# Refining a helical minibinder against a NERD domain-containing protein

The starting design is a 74-residue, three-helix minibinder modelled against a NERD domain-containing protein from Bacteroidales.

Target sequence: MTPSEIYSKVLKYAGYVSIIICDLHSACSPHKKKQYLCTLAGSKTPVIDFDEVKTNADRTRGLESRKSVDALAVTPSGNFLCFIELKSWELLISNKASEYRIRKQATKYSSDLPLKLSDSMCICKEITHDGDVFDDCKIIYILLTDISVEDDGIMAFNSDLTALAGISSDLRELCNTLSRGVMDCIDIVETRYWECRNLDRNLSML

Starting binder: MPSSFSAPELIEDTIQNLDGQIEAAERIGVSSESSRERLRFLKGMRAVLQRALDEGDYDVDEDDLEEGRAYFRQ

Structure prediction before any mutation:
Amino acid sequence: MTPSEIYSKVLKYAGYVSIIICDLHSACSPHKKKQYLCTLAGSKTPVIDFDEVKTNADRTRGLESRKSVDALAVTPSGNFLCFIELKSWELLISNKASEYRIRKQATKYSSDLPLKLSDSMCICKEITHDGDVFDDCKIIYILLTDISVEDDGIMAFNSDLTALAGISSDLRELCNTLSRGVMDCIDIVETRYWECRNLDRNLSML
Amino acid sequence: MPSSFSAPELIEDTIQNLDGQIEAAERIGVSSESSRERLRFLKGMRAVLQRALDEGDYDVDEDDLEEGRAYFRQ
Repeated sequence: MTPSEIYSKVLKYAGYVSIIICDLHSACSPHKKKQYLCTLAGSKTPVIDFDEVKTNADRTRGLESRKSVDALAVTPSGNFLCFIELKSWELLISNKASEYRIRKQATKYSSDLPLKLSDSMCICKEITHDGDVFDDCKIIYILLTDISVEDDGIMAFNSDLTALAGISSDLRELCNTLSRGVMDCIDIVETRYWECRNLDRNLSML
Repeated sequence: MPSSFSAPELIEDTIQNLDGQIEAAERIGVSSESSRERLRFLKGMRAVLQRALDEGDYDVDEDDLEEGRAYFRQ
């Protein structure tokens, strides 16, 4: 199916309810006193609340809960199906959590990212009753964050948070290289690390 | 002295990341030869890291380092 066809099938399953992404508050909370305002508040991107889709699909199976991304969208061009994961780091960093705690949370987050996408894709296969649903589909896995990301860094964000201070070693280099992957073994998936404020602009350019 | 991670912790965290990618690929299924080859690579590197952890020998072979670098093609 094309990206738009998949989106429409999932939207029908969700009862024809699409929302604006800024209504997903799980990763971004406005904090008027602390300047932790979610910059998605101005976004016009229509999405499906995919955590709600997953919850309904899991209830139908009667099995233990799967993981999922936060939202599903299609680029304005119709060329890409977008699985969107929201993660806020600003509160953890501004609350002066220890460097060790931040790195352990980043490790857990990075290990969960592939499963969130694969389970979401499997849910799409179930909803559409089509194991080949993605054959004519290109996917962008969009990782949105409320902190600055480096221009050159797919997974550079994770490497920066998990980097060890001090001496570089051959083991550290190997581990850092291997930890940059998200879904590199699935050829129809491209990953993007974006700041929340850039979502609408970046989607319009695809 | 150590800032955040020991060598065992770094290896354990890297294995956790590889396990996430491996399990995700197996749940969705890989169909291309390129994707299957990449999955075999991830499993191979996991085995290298697990052996290092089990044996307490953190010297990584130069062949394994070059293989890891080639995987990302950057």

Binder helix 1 runs along the target from Tyr100 and Lys104, past Pro114 and Leu115, to Asp119. Helices 2 and 3 cover the target's Leu174, Leu178 and Cys185. Throughout, positions up to 74 refer to the binder and higher ones to the target. All structures and binding outcomes are computed, not measured.

## Trial 1: S4P

Ser4, in the opening loop, grazes target Tyr100. With S4P, predicted association is on par with the starting design, which remains the reference, the best design so far. Proline rests against Tyr100, to no evident benefit.

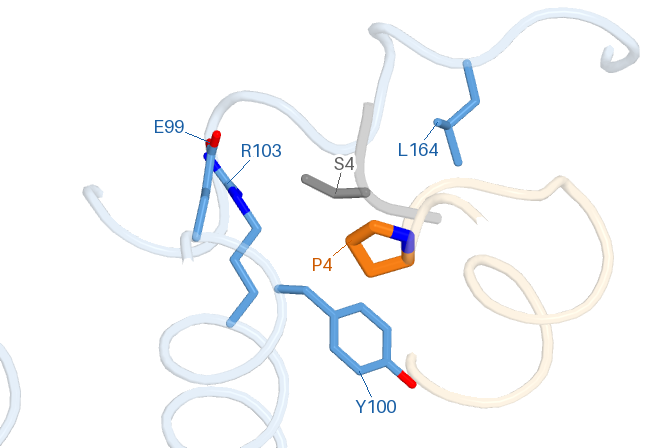
S4P near Tyr100 and Arg103, with the old side chain gray, the new one orange and target residues blue. Dashes in these pictures mark polar contacts in a single prediction; the discussion ignores those that don't recur across predictions.

## Trial 2: A24L

A24L enlarges a helix 1 alanine lying against Pro114 and Met183. What follows for predicted binding is severe impairment. No reliable pose emerges, suggesting that leucine is too bulky for this site.

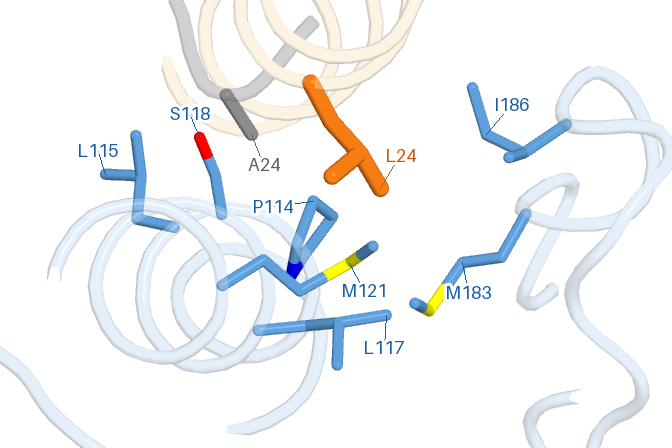
A24L beside target Pro114, Leu115 and Met183.

## Trial 3: S4P/G20A/Q21R/I28V

S4P returns with three helix 1 mutations. Gly20 skims Ser111, Pro114 and Leu115; Gln21 hydrogen-bonds to the Gly181 backbone; Ile28 contacts Ser118, Met121 and Ile186. The variant's modelled interaction gains strength, making it the reference.

Ala20 settles onto the residues glycine only skimmed. Arg21 forms a salt bridge with Asp184 and a hydrogen bond to the Leu178 backbone. Val28 retains isoleucine's contacts, while Pro4 makes no consistent contact. Alanine's helix-favoring methyl group and the new charge pair plausibly help, but no mutation can be credited alone.

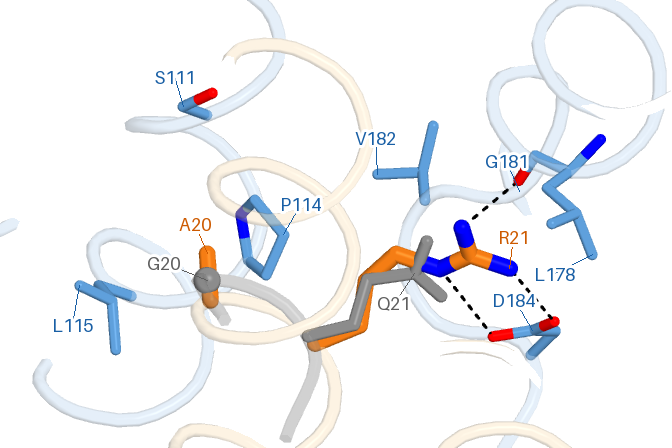
Q21R and G20A among target Ser111, Pro114, Leu178 and Asp184.

## Trial 4: E9R/N17S/R27L/F72Y

In helix 1, Glu9 lightly touches Tyr100 and Lys104, Asn17 brushes the surface around Ser110, and Arg27 pairs with Asp119. In helix 3, Phe72 lies on Thr177 and Leu178. With all four mutated, predicted association is strongly disfavored relative to the reference. The binder cannot be placed with confidence. Losing the Arg27 salt bridge is one possible cause among several.

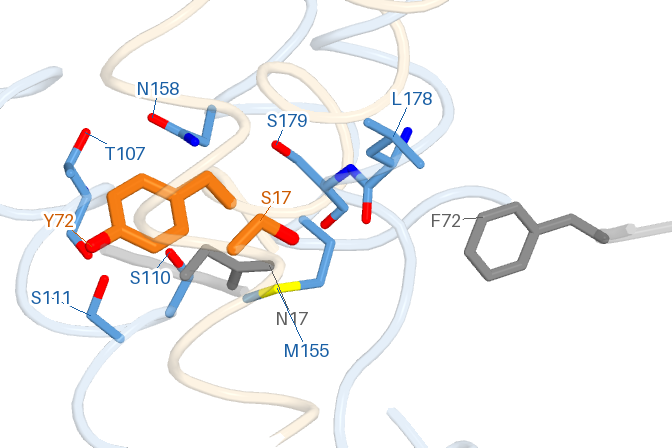
F72Y and N17S, overlaid on the earlier pose, with target Ser110, Ser111 and Leu178.

## Trial 5: F5V

F5V shrinks a loop residue resting on Tyr100, Arg103 and Lys104. The predicted result is enhanced binding, and this variant becomes the reference. Valine keeps Tyr100 and Arg103 and trades Lys104 for Leu164. Glu9 now leans on Tyr100, although Ala7 loosens from Ile167. The compact side chain may let the loop seat more comfortably.

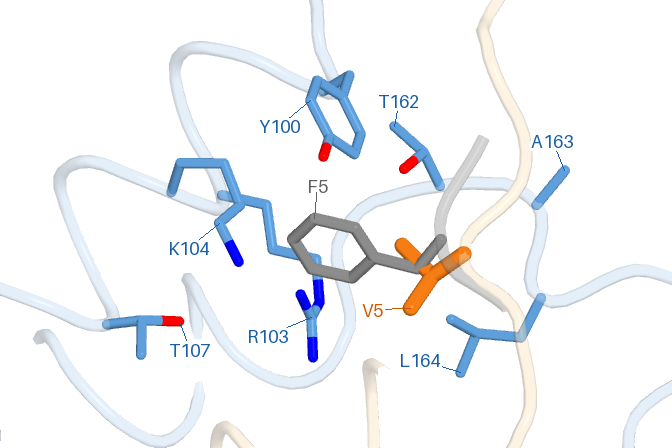
F5V beside target Tyr100, Arg103 and Leu164.

## Trial 6: A24E

A24E puts a carboxylate where alanine meets Pro114 and Met183. The computed interaction loses much of its strength against the reference, and no dependable pose is found. Since both leucine and glutamate fare badly, size is probably the shared problem.

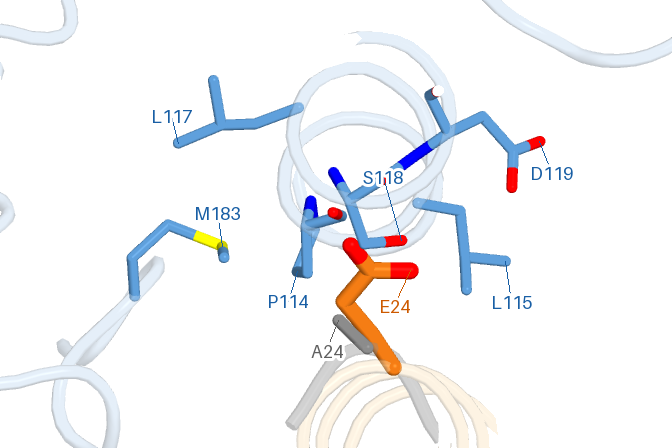
A24E, overlaid on the earlier pose, near target Pro114, Asp119 and Met183.

## Trial 7: A7E/L42F/Y58R/F72P

Ala7 in helix 1 and Tyr58 in a loop both graze Leu171. Leu42 in helix 2 meets Cys185, and Phe72 covers Thr177, Leu178, Arg180 and Gly181. For the binder carrying these mutations, predicted association is disfavored relative to the reference.

The pose shifts. Phe42 adds contacts with Leu174, Thr177 and Leu178, but Arg58 and Pro72 have no stable partners, Glu7 only brushes Ile167, and Val5, Leu10 and Ile11 lose packing. Replacing an aromatic ring with helix-disrupting proline may contribute, though its effect is not isolated.

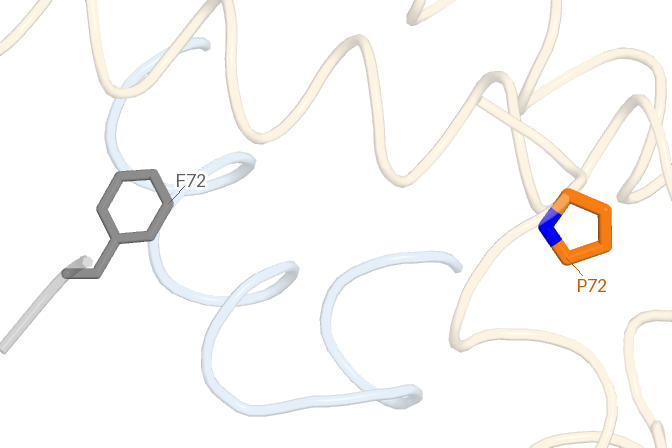
F72P, with the old binder overlaid on the new pose.

## Trial 8: A20E

A20E replaces the methyl group lying against Ser111, Pro114 and Leu115. Predicted binding is severely impaired, with no convincing placement of the binder. This close, partly nonpolar site probably cannot accommodate a long, charged side chain.

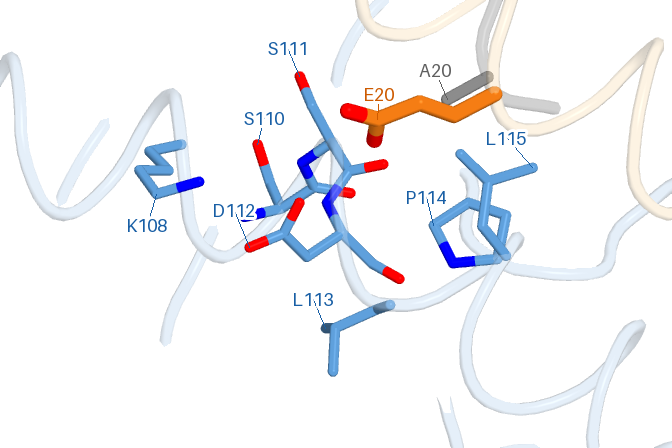
A20E, overlaid on the earlier pose, near target Ser111, Asp112, Pro114 and Leu115.

## Trial 9: R27F

R27F exchanges the arginine paired with Asp119 for an aromatic ring. The modelled interaction is far weaker than that of the reference, and its geometry is uncertain. Phenylalanine cannot form the salt bridge, which likely explains the loss.

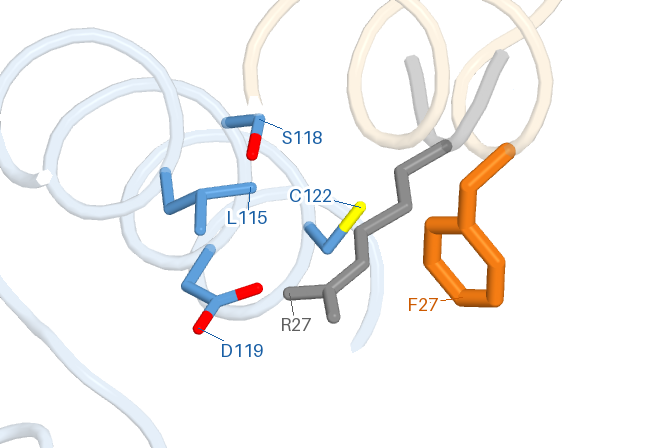
R27F, overlaid on the earlier pose, near target Leu115 and Asp119.

## Trial 10: G68A

Gly68, in helix 3, only just reaches Thr177. For the binder carrying G68A, predicted association is favored, and it becomes the reference. Ala68 packs against Leu178, although Val5 loses its Tyr100 contact. The methyl group probably fills a small hydrophobic gap and may also steady the helix, since alanine is less flexible than glycine.

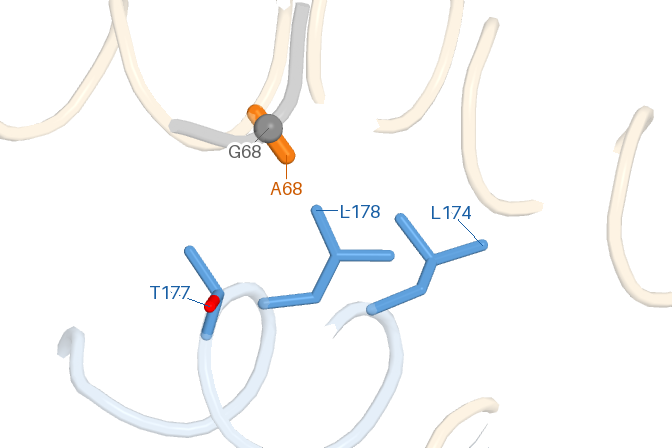
G68A beside target Leu174, Thr177 and Leu178.

## Trial 11: E9P

E9P replaces a glutamate that now hydrogen-bonds to Tyr100 and forms a salt bridge with Lys104. What follows is a large drop in predicted binding. Pro9 merely grazes Arg103, and Val5, Ala68 and Phe72 each lose packing. Beyond removing the polar contacts, proline lacks a backbone amide hydrogen and may distort helix 1.

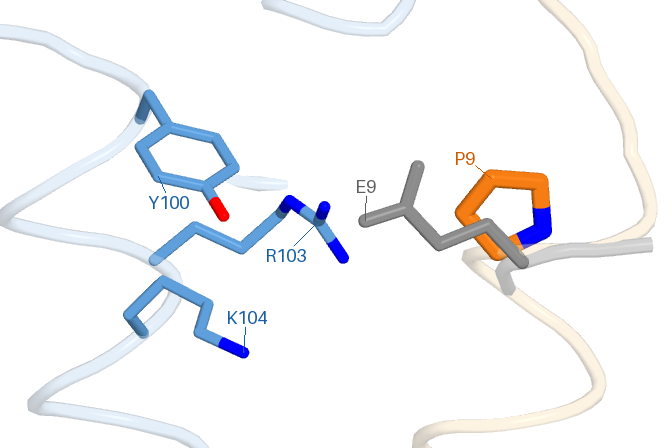
E9P near target Tyr100, Arg103 and Lys104.

## Trial 12: A25L

Ala25, in helix 1, sits lightly against Cys185 and Ile186. The A25L variant's predicted interaction loses considerable strength against the reference. Leucine packs against Ile186, and Asn17, Arg21 and Arg27 gain contacts. However, Ala20 leaves Pro114 and Leu115, and the Arg21 salt bridge to Asp184 breaks. The added bulk seems to lever the helix away from more valuable interactions.

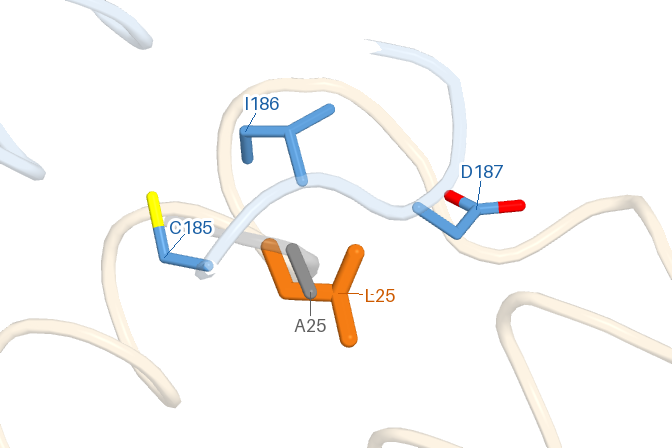
A25L beside target Cys185, Ile186 and Asp187.

## Trial 13: V5L/S35A/D64E/A68D

Val5 contacts Arg103 and Ile167, and Ser35 in helix 2 hydrogen-bonds to the Cys185 backbone. In helix 3, Asp64 skims Leu174 and Ala68 meets Leu178. With all four mutated, computed association is heavily disfavored relative to the reference. No trustworthy pose results. A charge against Leu178 and the missing serine hydroxyl are both plausible causes, which this trial cannot separate.

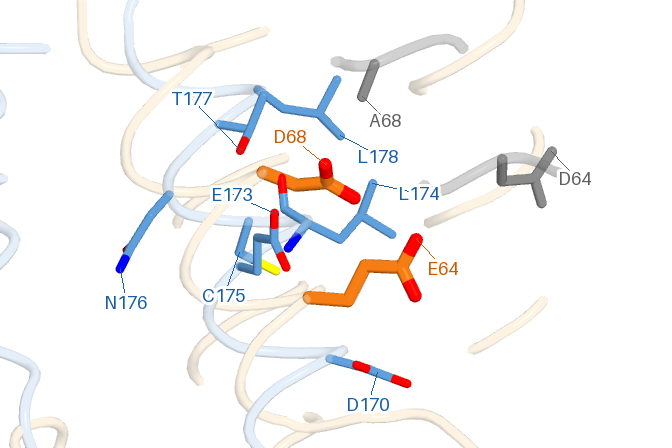
A68D and D64E, overlaid on the earlier pose, near target Glu173, Leu174 and Leu178.

## Trial 14: R27E

R27E reverses the charge facing Asp119. The predicted consequence is severely impaired binding, without a reliable pose. Repulsion may contribute, but neutral phenylalanine also fares badly, pointing to the lost salt bridge as the common cause.

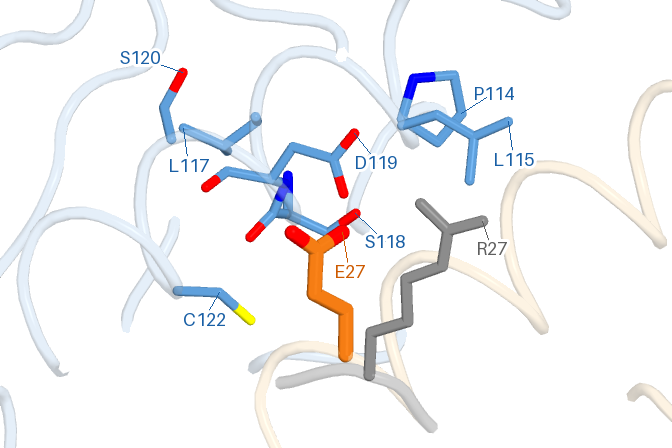
R27E, overlaid on the earlier pose, near target Leu115 and Asp119.

## Trial 15: M45F

Met45, in helix 2, rests on Leu178. The M45F variant's modelled interaction loses strength against the reference. Phenylalanine keeps Leu178 and adds Leu174, so the contacts do not explain the decline.

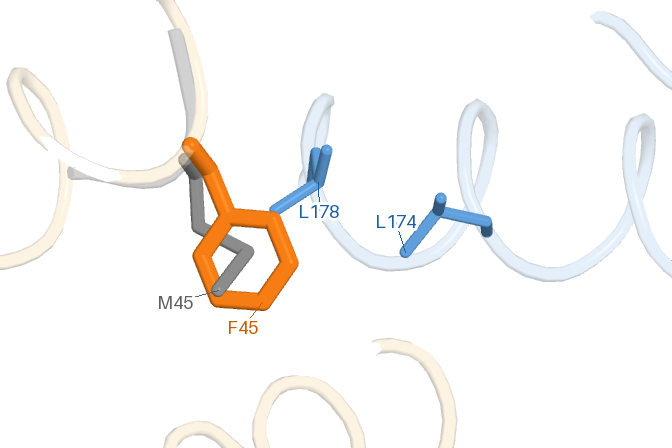
M45F beside target Leu174 and Leu178.

## What this target wants from a binder

The best design comes from trial 10 and carries S4P/F5V/G20A/Q21R/I28V/G68A. Its interface is confidently modelled, and its predicted binding is far better than that of the starting design.

Final binder: MPSPVSAPELIEDTIQNLDARIEAAERVGVSSESSRERLRFLKGMRAVLQRALDEGDYDVDEDDLEEARAYFRQ

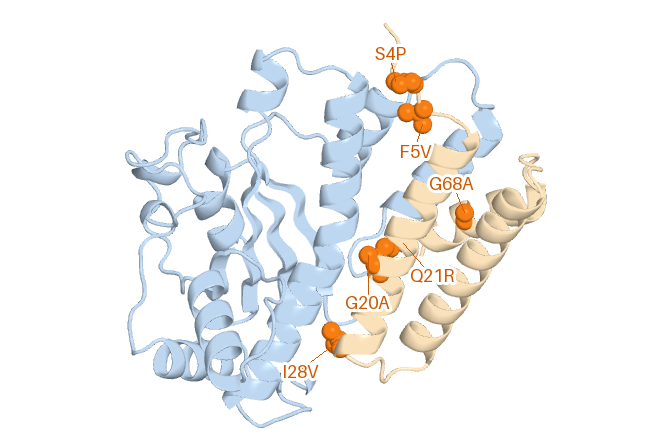
The final complex, with the target pale blue, the binder pale orange and mutated side chains as orange spheres.

The predictions favor small side chains where the binder approaches the target closely: alanine at 20 and 24 against Pro114, at 25 beside Cys185, and at 68 against Leu178. Nonpolar Phe41, Met45 and Phe72 complete the cover over Leu178, and valine is preferred to phenylalanine at loop position 5.

They also favor complementary charges along helix 1: Glu9 facing Lys104, Arg27 facing Asp119 and, with support only from a combined trial, Arg21 facing Asp184. They disfavor bulk at 24 or 25, glutamate at 20 or 24, proline at 9, phenylalanine at 45 and loss of arginine at 27. Extra contacts from a larger side chain do not by themselves improve predicted binding.